Client: The target is a Fido domain-containing protein from Lactobacillaceae: MSGDRKNDLVYPTEADLVAINQWILQAAGETGGGVQYPPGLDLVVTQPQMTLFGEEMYPTVWLKAAYILQKITKKHVFTDGNKRTALAAAAAFLHVNGFDLVQDEEEGIRFVLYVTTEKDSEEVMLTTAEWLKAHSQSITK

The starting nanobody, numbered sequentially, is: QLQLVESGGGLVQAGGSMRLSCAASRNLGILYYGWHRQAPGKQRELVAKILLGYTYEADSVKGRFTISRDNTKNTVYLQMNSLKVEDTAVYYCAAQLFAFGQDYWGQGTQVTVSS

Computed backbone of the complex, before any changes:
């Protein structure tokens, strides 16, 4: 039992995501923030861990992180800072689950802008997952 | 359990510099680190915090103190420059895990700035 692969991931709560948004704005010296679209926030919290007919909807850590990133920015979850928050939330999710996203912030924000302006689709989510994987390194072995 | 151990404190003259370190016994699950301080007779206050690569320094220390982290060493640093007598305090390292669970605190390290 203990030698088997662990599938238990740590997922963000709504409070975690709100805190990350406030963090981003405070670090930039900005005011405002807060939840603009509560149903979108609920989706970001609940969908990465959902199963349907006994199968995970988003079966890899990369797809889960990509869902978080894409939906925060596409659904305009927060009043302000959605692109930066989307990147930080995906990075935080990966980090607590054993992966560091290693890229400069400007490059990451340009990628999130691409996600924001593209279709809210599974094809863009897969591209996002591949990008996140390509720019991440394992923290532990 | 997660343990945080501060080091690097001591006595320093006003205008001087000092670097505090905080070593974490584990790296997994830590969302952010922070430095707080408590001067005699005062409430503990936030000095600086870091989440991933995002940093914040309180207005009273902005431009003088810099927080950074090294995930390869499970260590967070506070570089303190242009120290003032009012920076005299016990400095505490803190860490918070995801889901806003239990906060973890170090035992503190004394920083004394003499004129």
């Amino acid at each position: 039992m203990s030698g088997d692969r662990k599938n238990d991931l740590v997922y963000p709560t709504e409070a975690d995501l709100v805190a990350i948004n406030q963090w981003i704005l405070q670090a930039a010296g900005e005011t405002g923030g807060g939840v603009q679209y509560p149903p979108g926030l609920d989706l970001v919290v609940t969908q990465p861990q959902m199963t349907l007919f006994g199968e995970e909807m988003y079966p890899t850590v990369w797809l889960k992180a990509a869902y978080i990133l894409q939906k925060i920015t596409k659904k305009h979850v927060f009043t302000d800072g959605n692109k930066r928050t989307a990147l930080a939330a995906a990075a935080a999710f990966l980090h607590v689950n054993g992966f560091d996203l290693v890229q400069d912030e400007e490059e990451g924000i340009r990628f999130v802008l691409y996600v924001t302006t593209e279709k809210d689709s599974e094809e863009v989510m897969l591209t996002t997952a591949e990008w996140l994987k390509a720019h991440s390194q394992s923290i532990t072995k | 359990q997660l343990q945080l151990v501060e080091s690097g404190g001591g006595l320093v003259q006003a205008g001087g510099s000092m670097r505090l370190s905080c070593a974490a016994s584990r790296n997994l699950g830590i969302l952010y680190y922070g430095w707080h301080r408590q001067a005699p007779g005062k409430q503990r206050e936030l000095v600086a915090k870091i989440l991933l690569g995002y940093t914040y320094e309180a207005d009273s220390v902005k431009g003088r103190f810099t927080i950074s982290r090294d995930n390869t060493k499970n260590t967070v640093y506070l570089q303190m420059n242009s120290l003032k007598v009012e920076d005299t305090a016990v400095y505490y390292c803190a860490a918070q895990l995801f889901a806003f669970g239990q906060d973890y605190w170090g035992q503190g390290t004394q920083v004394t700035v003499s004129s």

Consultant: All structures and binding changes here are computed predictions, not observations.

Client: The first variant has phenylalanine in place of Tyr32, leucine in place of Ile50, lysine in place of Leu51 and isoleucine in place of Ala99. How well is it expected to bind?

Consultant: Tyr32 and Leu51 rest on target Trp23, which Ile50 grazes, and Ala99's backbone hydrogen-bonds to target Asp16. Predicted binding is weaker, so the starting design remains the incumbent. No reliable pose emerges, but lysine's charge may suit that nonpolar contact poorly.

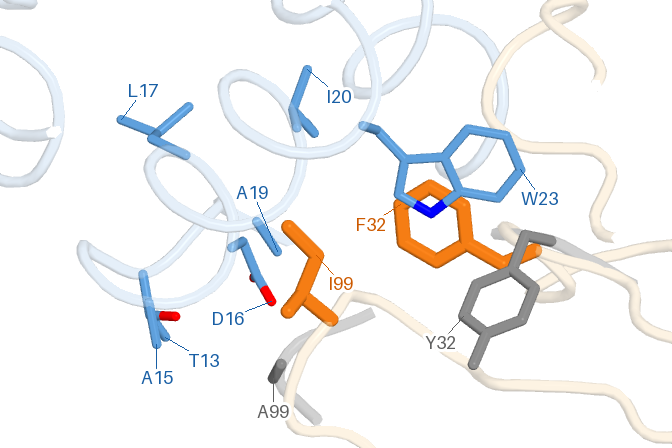
Binder Ile99 and Phe32 (orange, old side chains gray) are overlaid on the earlier pose near target Asp16 and Trp23 (blue). In every panel, a dashed line is a polar contact in that particular model; the discussion ignores those that don't recur across predictions.

Client: With histidine in place of Leu52 and proline in place of Phe98, is predicted binding weaker than the incumbent's?

Consultant: Leu52 meets target Ala91, Ala92 and His95; Phe98 covers target Val10, Tyr11, Pro12, Asp16 and Val96. Predicted binding is about the same, and the incumbent stays. The binder sits differently, with His52 on target Glu105 and Pro98 on target Ile20 and Trp23, so new contacts may offset lost ones.

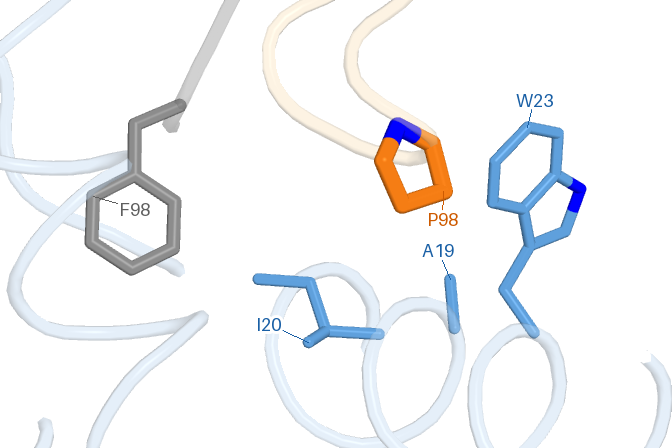
Binder Pro98 appears near target Ile20 and Trp23, with the old binder overlaid on the new pose.

Client: Which way does computed affinity move with phenylalanine in place of Tyr32 and methionine in place of Phe98?

Consultant: Tyr32 lies on target Trp23, and Phe98 on the target's Val10 loop. Predicted affinity rises, and both edits are kept. Phe32 adds target Ala19. Met98 holds the loop and Val96, trading target Asp16 for Ala92, while binder Tyr54 leaves target Glu105. Flexible methionine may fit this nonpolar patch better, though either edit could be responsible.

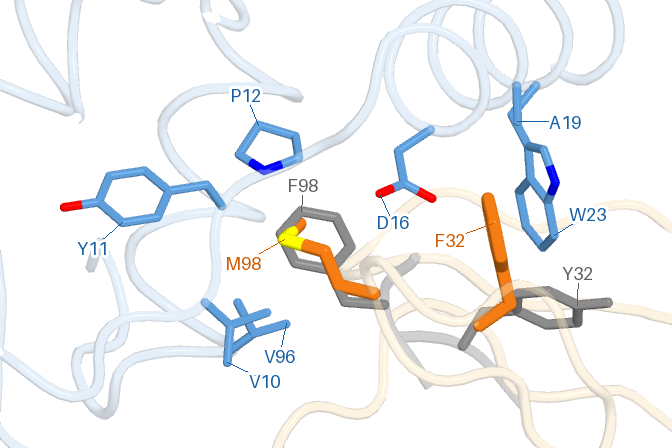
Binder Met98 and Phe32 are shown with target Val10, Pro12, Ala19 and Trp23.

Client: How does it fare with valine in place of Leu52 and proline in place of Gly101?

Consultant: Leu52 touches target Ala88, Ala91, Ala92 and His95; Gly101 has no steady partner. Binding is expected to improve, so both carry forward. Val52 keeps all but Ala88, and Pro101 makes no lasting contact. Binder Tyr54 regains target Glu105, and binder Arg69 reaches target His95. Valine may sit closer to the helix, or proline may stiffen CDR3.

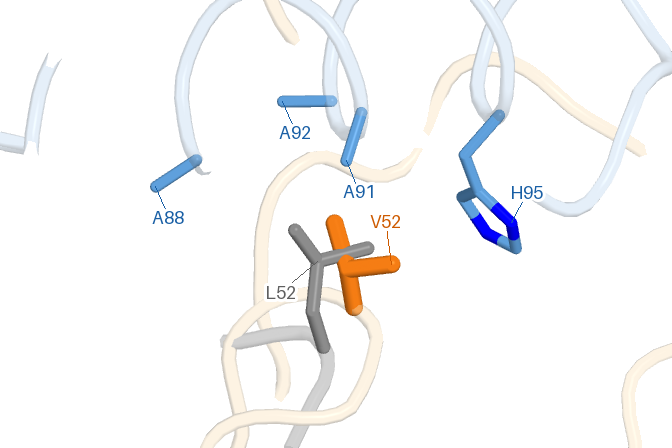
Valine in place of Leu52 is shown with target Ala88, Ala91, Ala92 and His95.

Client: Is modelled binding weaker with phenylalanine in place of Leu31, tyrosine in place of Phe32, leucine in place of Tyr56 and valine in place of Ala99?

Consultant: Leu31 and Ala99's backbone engage target Asp16, Phe32 meets target Trp23, and Tyr56 skims target Gln26 and Ala27. Yes, it is predicted to be far weaker, and the incumbent stands. Without a dependable pose, crowding near Asp16 is only a guess.

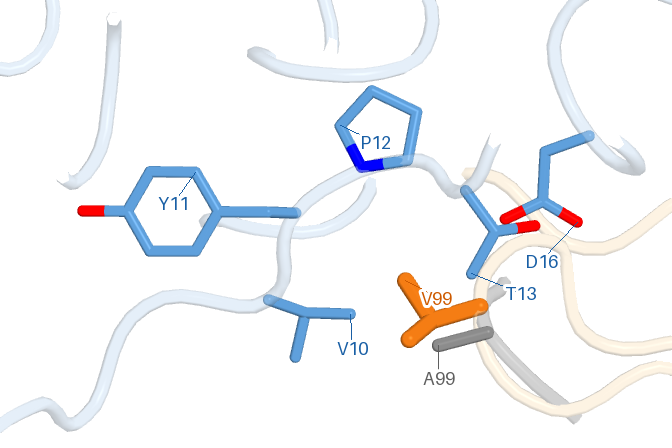
Valine in place of Ala99 is overlaid on the earlier pose beside target Thr13 and Asp16.

Client: Where does predicted affinity go with arginine in place of Ile30 and methionine in place of Leu97?

Consultant: Ile30 only brushes target His95 and Val96, and Leu97 target Asp16. Computed affinity drops steeply, so neither stays. The placement becomes uncertain, and those faint contacts don't explain the loss.

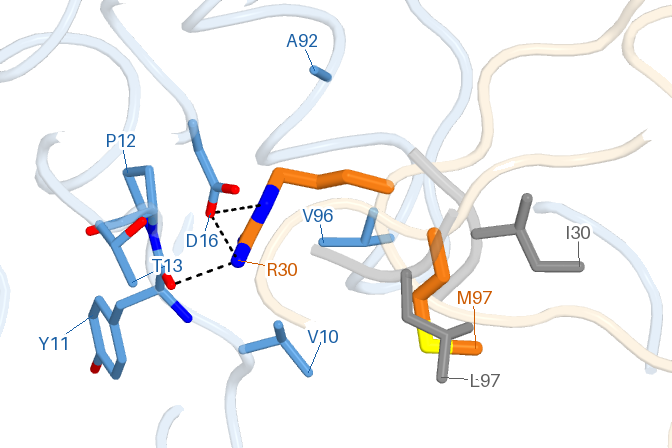
Binder Arg30 and Met97 are shown with target Pro12, Asp16 and Val96.

Client: How well is it expected to bind with phenylalanine in place of Gly29 and tyrosine in place of Met98?

Consultant: Gly29 grazes target Val96; Met98 nestles among target Val10, Tyr11, Pro12, Ala92 and Val96. Much less well, by the prediction, so both are dropped. No convincing pose forms; two added rings may overfill that patch.

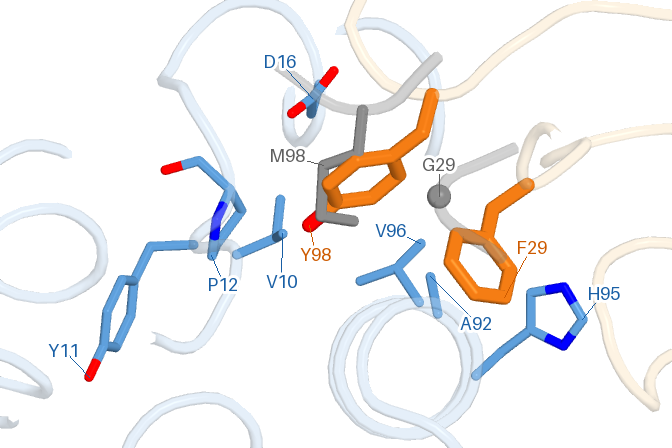
Binder Tyr98 and Phe29 appear with target Val10, Pro12 and Val96.

Client: Do methionine in place of Ile30 and lysine in place of Leu51 weaken predicted binding?

Consultant: Ile30 lightly touches target His95 and Val96, while Leu51 presses on target Ile20 and Trp23. Yes, modelled binding is far weaker, and the incumbent holds. The pose is unresolved. Both Lys51 variants lose, suggesting a cost for burying charge, though neither isolates it.

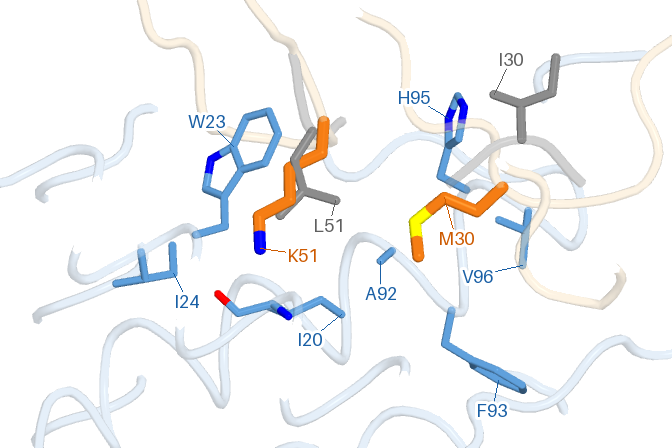
Binder Lys51 and Met30 are overlaid on the earlier pose near target Ile20, Trp23 and Val96.

Client: Which way does modelled affinity move with phenylalanine in place of Tyr54, aspartate in place of Tyr56, arginine in place of Gln96 and glycine in place of Ala99?

Consultant: Tyr54 contacts target Ala88 and Glu105, Tyr56 skims target Gln26 and Ala27, Gln96 lacks a steady partner, and Ala99's backbone bonds to target Asp16. Predicted affinity goes up, and all four are kept. Phe54 lies on target Trp23 and Ala88, Asp56 meets Ala27, Arg96 grazes target Ala19, and Gly99 preserves the backbone bond. Losing the hydroxyl may help ring 54 settle against Trp23.

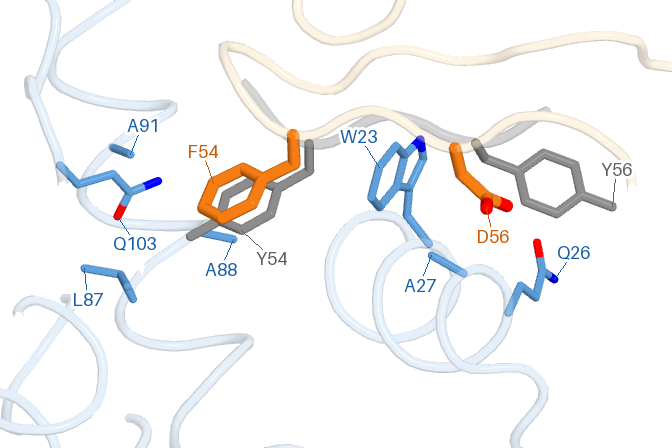
Binder Phe54 and Asp56 are shown with target Trp23, Ala27 and Ala88.

Client: How is predicted binding with tyrosine in place of Lys49 and serine in place of Val52?

Consultant: Lys49 lies along target Trp23 and hydrogen-bonds to target Gln26; Val52 covers target Ala91, Ala92 and His95. Expected binding is far poorer, so neither is kept. Tyr49 meets target Trp23, Ile24 and Ala27 without that bond, and Ser52 loses Ala92. Despite new contacts elsewhere, binder Leu51 and Phe54 leave Trp23, which plausibly adds to the cost.

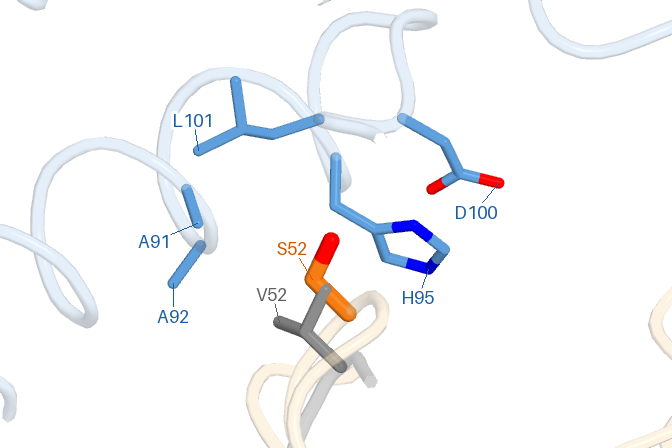
Serine in place of Val52 appears with target Ala91, Ala92 and His95.

Client: Does computed binding weaken with tyrosine in place of Gly29, phenylalanine in place of Lys49, glutamate in place of Phe54 and threonine in place of Asp56?

Consultant: On the target, Gly29 grazes Val96, Lys49 holds Trp23 and Gln26, Phe54 meets Trp23 and Ala88, and Asp56 touches Ala27. Yes, predicted binding is weaker, and the incumbent remains. In a shifted pose, Tyr29 reaches target Val10 and Val96, Phe49 meets Trp23 and Ala27, and Thr56 keeps Ala27. Binder Arg96 gains a salt bridge to target Asp16, but Glu54 disengages and the Gln26 bond disappears, probably outweighing the gains.

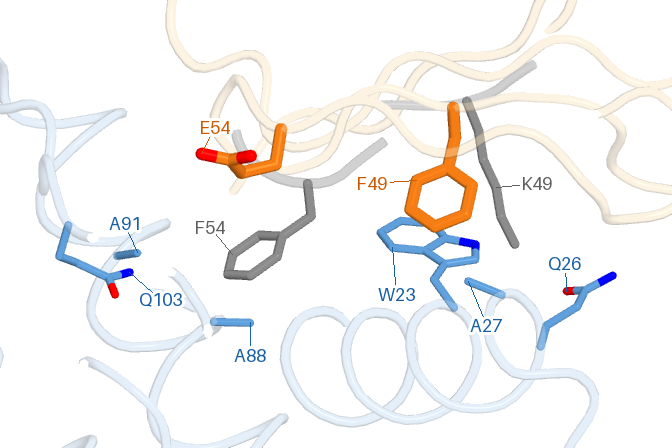
Binder Phe49 and Glu54 are shown with target Trp23, Gln26 and Ala88.

Client: Where does expected affinity head with histidine in place of Gly29 and leucine in place of Asp103?

Consultant: Gly29 just reaches target Val96, and Asp103 has no stable contact. Upward, in the prediction, and both carry forward. His29 rests on target Val10 and Val96, while Leu103 finds no steady partner. Binder Arg96 bonds to target Ala15's backbone and pairs with target Asp16, and binder Phe54 adds target Leu87, although binder Leu31 and Phe32 shed some contacts. The fuller packing at 29 and the salt bridge may both help.

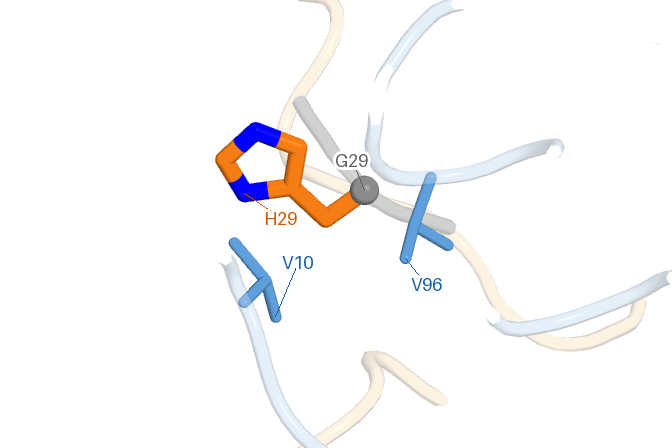
Histidine in place of Gly29 appears with target Val10 and Val96.

Client: How well is it predicted to bind with isoleucine in place of Leu31, isoleucine in place of Phe54, leucine in place of Met98 and asparagine in place of Gly99?

Consultant: On the target, Leu31 meets Ile20; Phe54 spans Trp23, Leu87, Ala88 and Glu105; Met98 fills the Val10 patch; and Gly99 bonds to Asp16. Computed binding is much worse, so none stays. Ile31 leaves Ile20, Ile54 retains only Trp23, and Leu98 loses target Tyr11 and Ala92. Asn99 adds hydrogen bonds to Asp16 and Tyr11's backbone, apparently too little to repay the lost packing.

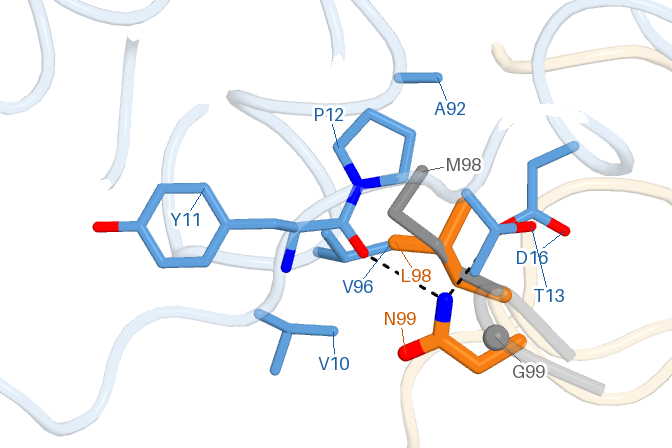
Binder Leu98 and Asn99 are shown with target Tyr11, Asp16 and Ala92.

Client: Is modelled binding poorer with isoleucine in place of Leu51 and tyrosine in place of Phe54?

Consultant: Leu51 sits on target Ile20 and Trp23; Phe54 bridges Trp23 and the target's Ala88 helix. Yes, far poorer by prediction, leaving the incumbent unchanged. Ile51 keeps both partners, but Tyr54 trades target Trp23 and Leu87 for Ile24. The hydroxyl may displace the ring, though isoleucine's branching could also matter.

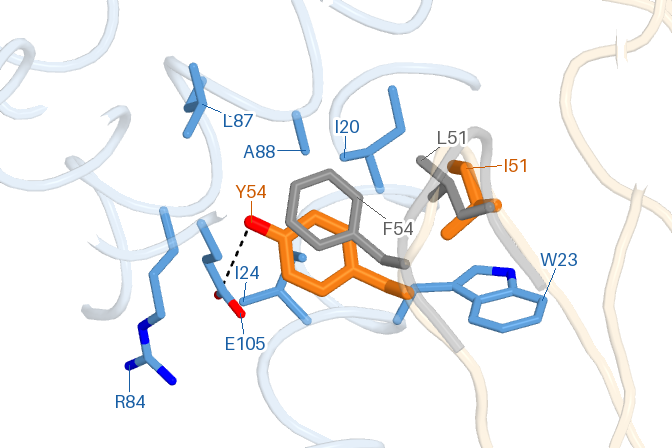
Binder Tyr54 and Ile51 appear with target Ile20, Trp23, Ile24 and Leu87.

Client: Which direction does predicted affinity take with isoleucine in place of Phe32 and methionine in place of Leu51?

Consultant: Both old residues lean on target Trp23, and Leu51 also on target Ile20. Modelled affinity falls sharply, and neither is kept. Met51 retains both contacts, but Ile32 hardly reaches Trp23, and binder Phe54 loses target Leu87 and Glu105. Isoleucine probably cannot replace a broad ring against tryptophan.

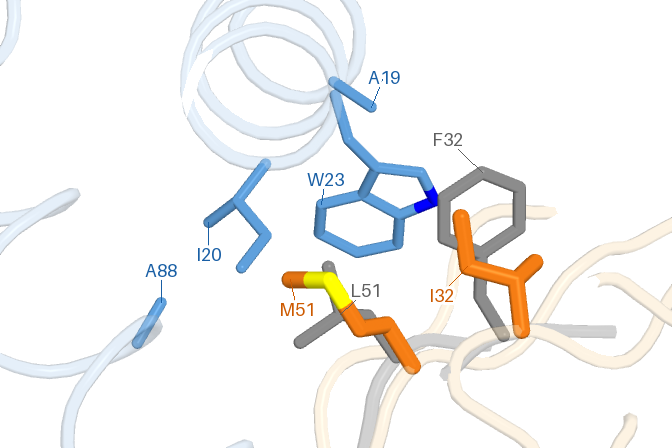
Binder Met51 and Ile32 are shown with target Ile20 and Trp23.

Client: Which design is best overall?

Consultant: The one carrying His29, Phe32, Val52, Phe54, Asp56, Arg96, Met98, Gly99, Pro101 and Leu103, predicted to bind far better than the start: QLQLVESGGGLVQAGGSMRLSCAASRNLHILFYGWHRQAPGKQRELVAKILVGFTDEADSVKGRFTISRDNTKNTVYLQMNSLKVEDTAVYYCAARLMGFPQLYWGQGTQVTVSS

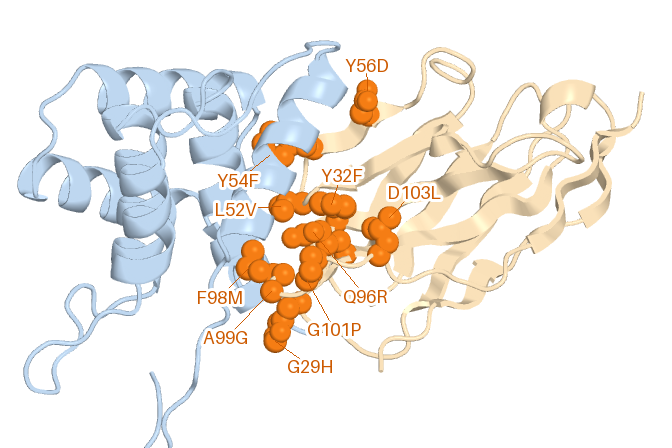
The final complex shows the target in pale blue and the binder in pale orange, with changed side chains as orange spheres.

Client: What does this target want from a binder?

Consultant: The predictions favor nonpolar packing around target Ile20 and Trp23, from phenylalanines at binder positions 32 and 54 and leucines at 31 and 51. They also favor compact Val52 against the target's Ala91 helix, and flexible Met98, with His29, over target Val10 and Val96.

Polar contacts complete the interface. Binder Lys49 bonds to target Gln26, binder Arg96 and the backbone of small Gly99 engage target Asp16, and framework Arg69 and Asn71 bond to target His95 and Asp100, respectively.

The predictions disfavor charge at binder positions 30, 51 or 54, serine at 52, rings at 49, larger side chains at 99, and replacing either phenylalanine. Because every variant combines edits, each of these preferences is an inference.